Scientist: The target is the TnpV protein from Acetobacterium: MNSDQSKIDPTLTPVIQNEYFDNNTLDAFHVINQSEIGKYEALRYRYLKEHKQHLFLELFFQDKLGEHLRTVERSARNRLDQIMGCLLARHPAPDPKTSPLTWVWHMNQLKEQAHAIVVSELIYN
The starting design is a 78-residue minibinder: MSLNEKIARELLSDVKILLKSPQVSEENKKLLRFIQKSLEKILEEIESGKKKGLSRKTVLHHAAFLIFVAEIIEDIAN

In silico complex, binder last:
Amino acid sequence: MNSDQSKIDPTLTPVIQNEYFDNNTLDAFHVINQSEIGKYEALRYRYLKEHKQHLFLELFFQDKLGEHLRTVERSARNRLDQIMGCLLARHPAPDPKTSPLTWVWHMNQLKEQAHAIVVSELIYN
Amino acid sequence: MSLNEKIARELLSDVKILLKSPQVSEENKKLLRFIQKSLEKILEEIESGKKKGLSRKTVLHHAAFLIFVAEIIEDIAN
């Protein structure tokens, strides 16, 4: 049993953890985020339908809703990466080879902050 | 007449009644006025297309819009 007291993500089994925390760990992080494709599209759709019904109907009537949602998804993904870069510059991550579970907790905490900023700036307005 | 035309005319009638109701909020009346204009545009497009017919894409787009609008009108009426 490793000496780390942090919570272990069930999807990061010991076999995966051995390979996950090398210099390609950032690539694994981006792969996981890509599996959430359409997340901001879905959030924007729901927000418009529930809270901005006039804009929703206008975009839908003009056959521009799909284009709008795709543009928002792309902008939100780009903004998330930009904010993550800024957060990591101010709050550097620990070495994933020596402190892998702490690295996971750090990255998840920053992602949660970045996500909240993205949603406030680009989704809920 | 087509199904879309029948539905659009029924919804337009409902919208005109709701626009006269003092129980409907001003915010909802603004939405209903946009819906009214959209339904009138759909009916104009159907009328102008009677000789040639509307494309399948346009017919399906109108139908999807009418379904969304019907849900909104029901919510406002309740």
């Amino acid at each position: 049993m490793n000496s780390d007291q942090s919570k272990i993500d069930p999807t990061l089994t010991p076999v995966i953890q051995n390979e996950y925390f090398d210099n390609n760990t950032l690539d694994a992080f981006h792969v996981i985020n890509q599996s959430e494709i359409g997340k901001y599209e879905a959030l924007r759709y729901r927000y418009l339908k529930e809270h901005k019904q006039h804009l929703f109907l206008e975009l839908f009537f003009q056959d521009k809703l799909g284009e709008h949602l795709r543009t928002v998804e792309r902008s939100a993904r780009n903004r998330l990466d930009q904010i993550m870069g800024c957060l990591l510059a101010r709050h550097p991550a620990p070495d994933p080879k020596t402190s892998p579970l702490t690295w996971v907790w750090h990255m998840n905490q920053l992602k949660e902050q970045a996500h909240a900023i993205v949603v406030s700036e680009l989704i809920y307005n | 007449m087509s199904l879309n035309e029948k539905i659009a005319r029924e919804l337009l009638s409902d919208v005109k009644i709701l626009l006269k109701s003092p129980q409907v909020s001003e915010e909802n009346k603004k939405l209903l006025r946009f819906i009214q204009k959209s339904l009138e545009k759909i009916l104009e497009e159907i009328e102008s297309g009677k000789k040639k017919g509307l494309s399948r894409k346009t017919v399906l787009h109108h139908a999807a819009f009418l379904i969304f609008v019907a849900e909104i009108i029901e919510d406002i009426a309740n």
How does it sit?

Colleague: The structures are modeled, so every effect on binding is a prediction, not a measurement. Binder helices 2 and 3 lie against a target helix carrying H54, L57, F60 and F61, making a largely hydrophobic interface.

Scientist: In binder helix 2, L31 touches target Q53, H54 and L57, while F34 touches target H54, L57 and E58. Is binding up, down or flat after L31->I + F34->W?

Colleague: Down, in the prediction, with no reliable placement of the binder. Branching or extra bulk may spoil the fit, but the two effects can't be separated.

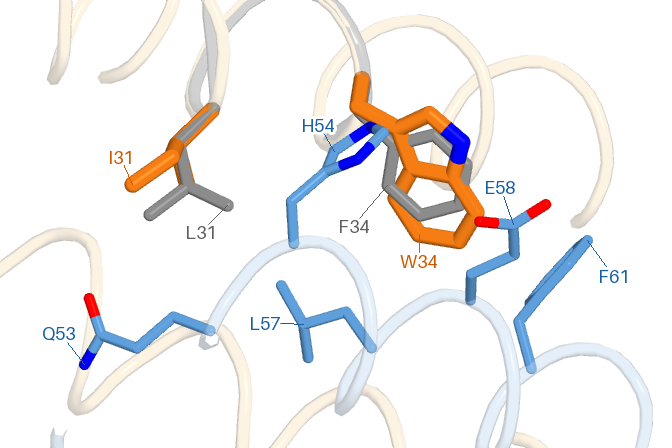
L31->I + F34->W overlaid on the parent pose near target H54, L57 and E58, with old side chains gray, new ones orange and target residues blue. In every panel, a dashed line is a polar contact in that particular model; the discussion ignores those that don't recur across predictions.

Scientist: Binder I35 rests on target L57, which V69 grazes, and F65 meets target F60 and F61. Which way does I35->E + F65->A + V69->I shift affinity?

Colleague: Downward; predicted affinity drops, and the pose is uncertain. Adding charge and removing a ring probably suit this greasy patch poorly.

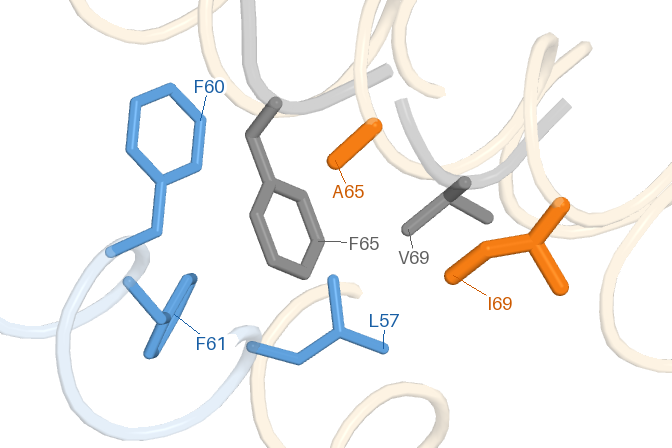
F65->A and V69->I overlaid on the parent pose near target L57, F60 and F61.

Scientist: I67, in binder helix 3, has no lasting target contact. What would you anticipate from I67->H?

Colleague: A predicted improvement, making this the parent sequence. Histidine finds no steady partner either, so the cause is unclear. Elsewhere, binder V69 gains packing against target L57, and binder I72 against target Q53.

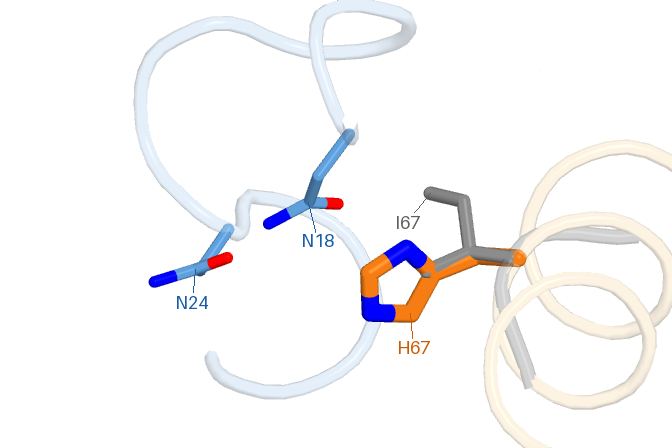
I67->H near target N18 and N24, with the old binder overlaid on the new pose.

Scientist: I17, in binder helix 1, also lacks a steady contact. Would I17->G make a stronger or weaker candidate?

Colleague: Neither; predicted binding seems equivalent, so the parent sequence stays. The pose shifts, but glycine likewise remains off the interface.

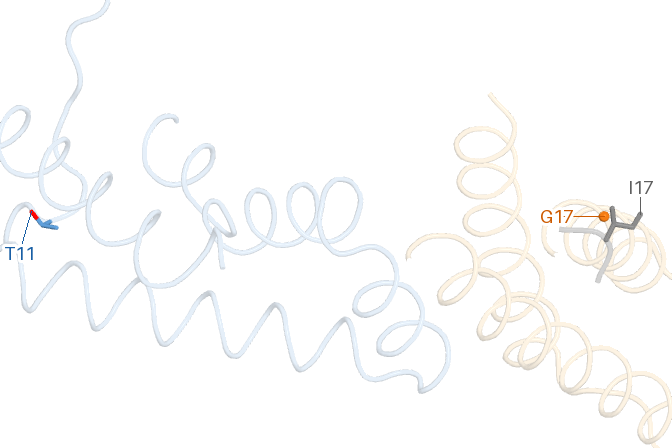
I17->G with target T11.

Scientist: Binder F34 lies against target H54, L57 and E58. Can you tell me whether F34->I damages the interface?

Colleague: Yes, predicted binding suffers greatly. The binder shifts, and isoleucine keeps only target H54. It probably lacks the ring's reach across this helix.

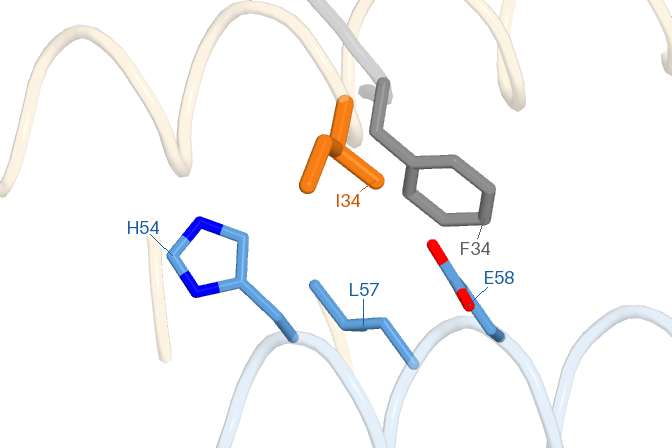
F34->I beside target H54, L57 and E58.

Scientist: Binder E10 in helix 1, and L60 and H67 in helix 3, hold no steady contacts. Up, down or flat after E10->K + L60->I + H67->I?

Colleague: Far down, as modeled. None of the replacements engages the target, and in the shifted pose binder F65 loses target L57. Undoing the helpful histidine may contribute, though it isn't isolated here.

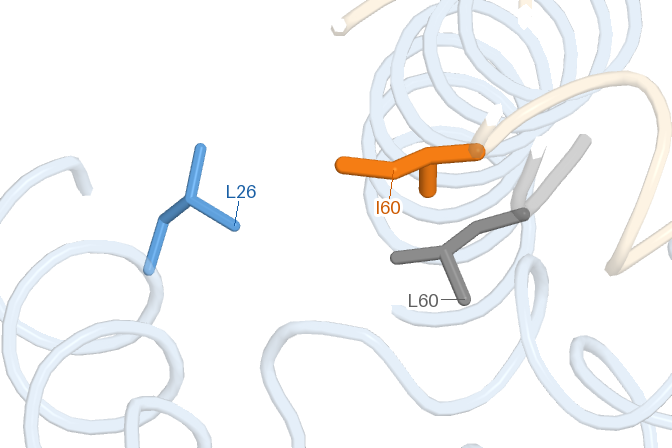
L60->I near target L26.

Scientist: Binder S38, in helix 2, touches target F61, and A64, in helix 3, touches target F60. Predict the direction for S38->L + A64->I.

Colleague: Upward; computed affinity rises, and both mutations carry forward. Leucine keeps target F61, while isoleucine spans target F29 and F60. As the pose adjusts, binder F68 reaches target F29 and binder E71 forms a salt bridge with target K49. Larger nonpolar side chains plausibly cover the aromatic surface better, though neither earns the credit alone.

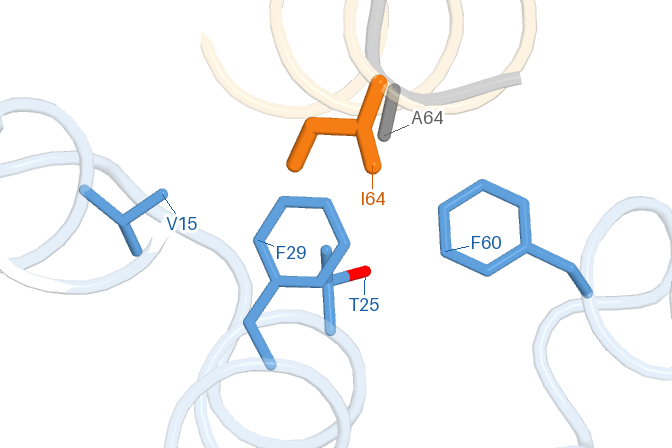
A64->I near target F29 and F60, with the old binder overlaid on the new pose.

Scientist: A63, in binder helix 3, has no regular partner. What outcome would you expect from A63->K?

Colleague: An improvement in modeled binding, so this becomes the parent sequence. The binder moves, and lysine just brushes target Y20, F21 and D22. Its positive charge may suit that acidic loop, but such faint contacts don't settle the reason.

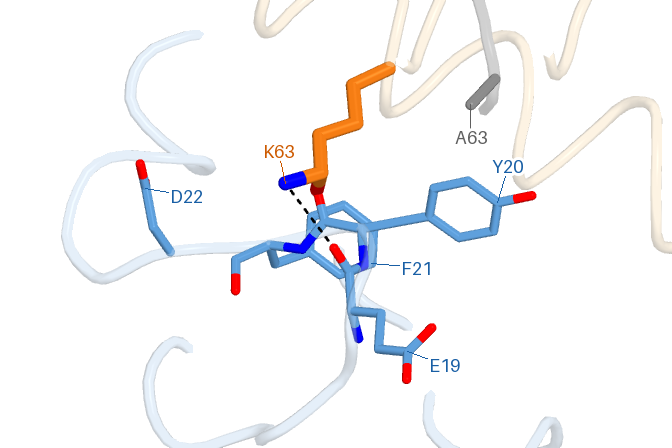
A63->K beside target E19, Y20, F21 and D22.

Scientist: Binder F34 now touches target H54 and E58, L38 touches target F61, and H67 touches target F21. Is F34->I + L38->S + H67->I stronger or weaker?

Colleague: Much weaker, the prediction suggests, with no dependable pose. It combines a mutation that already hurt alone with two reversions, so several contacts may be failing together.

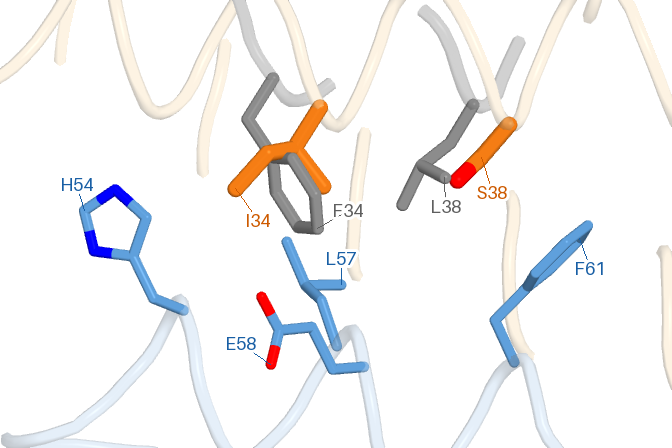
F34->I and L38->S near target H54, L57, E58 and F61.

Scientist: Binder L60 grazes target T25, and I64 sits against target F29 and F60. Does L60->T + I64->A harm the interface?

Colleague: Yes, binding is expected to suffer. Threonine makes no lasting contact, and alanine keeps target F60 but loses F29. Shorter side chains probably leave that patch less covered, although the pose also changes.

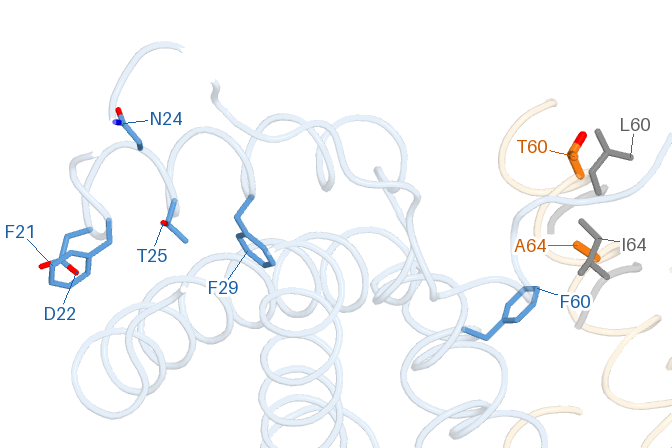
L60->T + I64->A near target T25, F29 and F60.

Scientist: Binder L3, S48 and A70, in helices 1, 2 and 3 respectively, have no steady target contacts. Up, down or flat after L3->Q + S48->E + A70->K?

Colleague: Up, by prediction, and all three join the parent sequence. None engages the target, but the binder resettles, with its R56, K57 and L60 meeting target Y20, L26 and E19 respectively. The benefit looks indirect, and the contacts don't reveal which mutation matters.

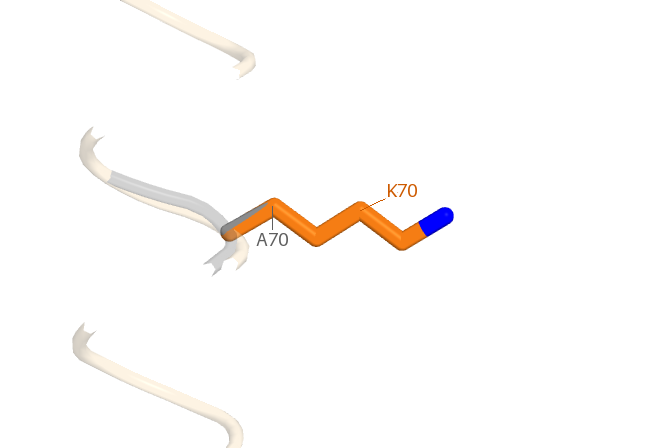
A70->K with the old binder overlaid on the new pose and no target residue close enough to draw.

Scientist: F68, in binder helix 3, now nestles among target L12, K49, F56 and F60. Which way does F68->D move affinity?

Colleague: Sharply downward, as computed. Aspartate gains a hydrogen bond to target Y45 and a salt bridge with target K49, but loses target L12 and F60. Those polar bonds apparently can't repay removing a ring and putting charge in a mostly hydrophobic site.

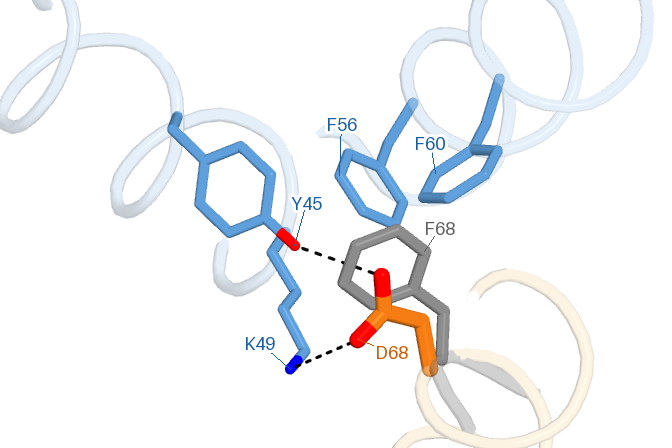
F68->D among target Y45, K49, F56 and F60, with the old binder overlaid on the new pose.

Scientist: K57, in binder helix 3, touches target L26 and forms a salt bridge with target D63. What would you anticipate from K57->M?

Colleague: Essentially no predicted change, so lysine stays. Methionine leans on target F29 instead, and that nonpolar contact may offset the lost charge pair.

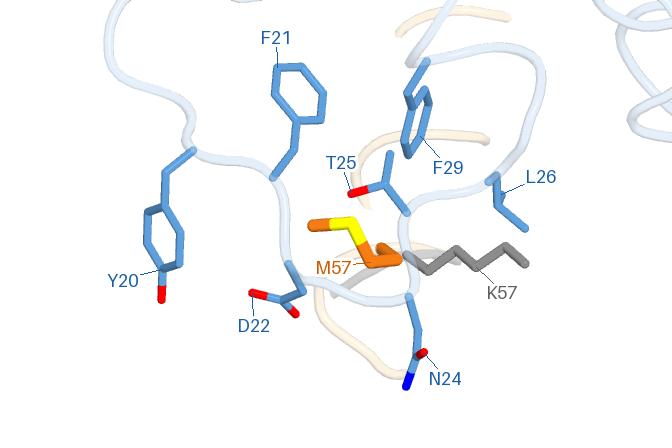
K57->M near target Y20, L26 and F29.

Scientist: F65, in binder helix 3, covers target L57, F60 and F61. Is F65->Q a stronger or weaker candidate?

Colleague: Far weaker in the prediction. Glutamine still touches both target rings but loses L57, and several contacts elsewhere disappear. A polar amide is probably a poor substitute at the hydrophobic center.

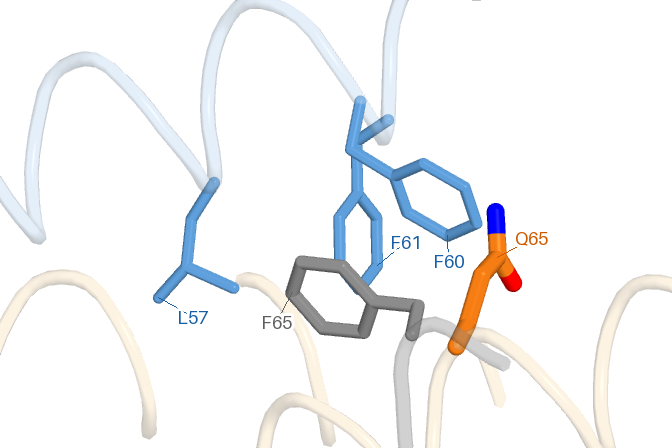
F65->Q against target L57, F60 and F61.

Scientist: Binder F34 still rests on target H54 and E58. Does F34->W alone damage the interface?

Colleague: Yes, modeled binding suffers. Tryptophan keeps both partners, so local contacts don't explain it. Binder K57 and H61 lose target L26, and binder L60 loses target E19, suggesting that the bigger ring disturbs packing farther away.

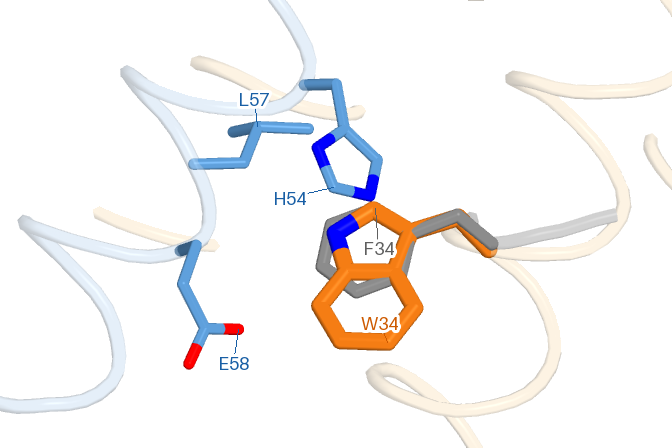
F34->W beside target H54, L57 and E58.

Scientist: Binder L60 now lies against target E19 and F29. Up, down or flat after L60->E?

Colleague: Down, as predicted. Glutamate holds no steady contact, and the shifted binder loses packing on target Y20 and L26. Repulsion from target E19 and lost hydrophobic contact are both plausible causes.

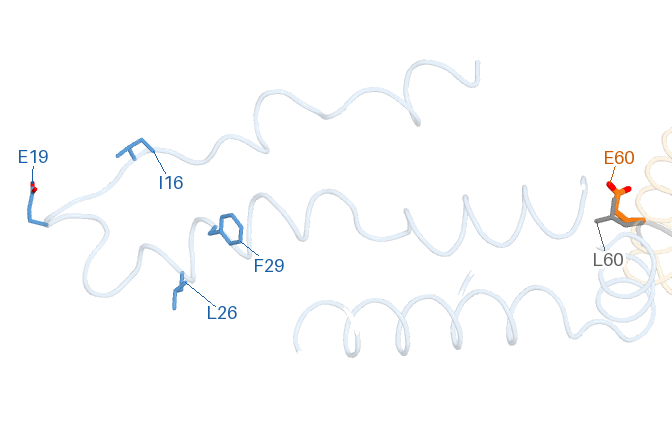
L60->E near target I16, E19, L26 and F29.

Scientist: Which design is best overall?

Colleague: The one carrying L3->Q + S38->L + S48->E + A63->K + A64->I + I67->H + A70->K. Its predicted binding is far better than the starting design's, with a confidently modeled interface. Its sequence is: MSQNEKIARELLSDVKILLKSPQVSEENKKLLRFIQKLLEKILEEIEEGKKKGLSRKTVLHHKIFLHFVKEIIEDIAN

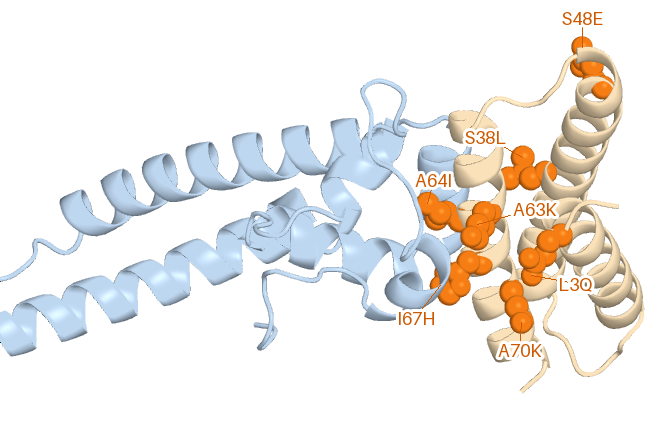
The final complex, with the target pale blue, the binder pale orange and side chains that differ from the start as orange spheres.

Scientist: What does this target want from a binder?

Colleague: The predictions favor a hydrophobic center on binder helix 3: F65 over target L57, F60 and F61, and F68 among target L12, F56 and F60. Binder helix 2 adds F34 against target H54 and E58, where phenylalanine beats both isoleucine and tryptophan. Sizable aliphatic residues at binder positions 38, 60 and 64 appear to suit target F61, F29 and F60, though that evidence comes mostly from combined mutations.

At the rim, the favored model has polar partners: binder H67 hydrogen-bonds to target T11, while binder K63 and E71 form salt bridges with target E19 and K49. Binder position 57 accepts lysine or methionine. The predictions argue against putting acid at binder position 60, shrinking the aliphatic contacts, or trading the central rings for polar side chains, even when a new salt bridge forms.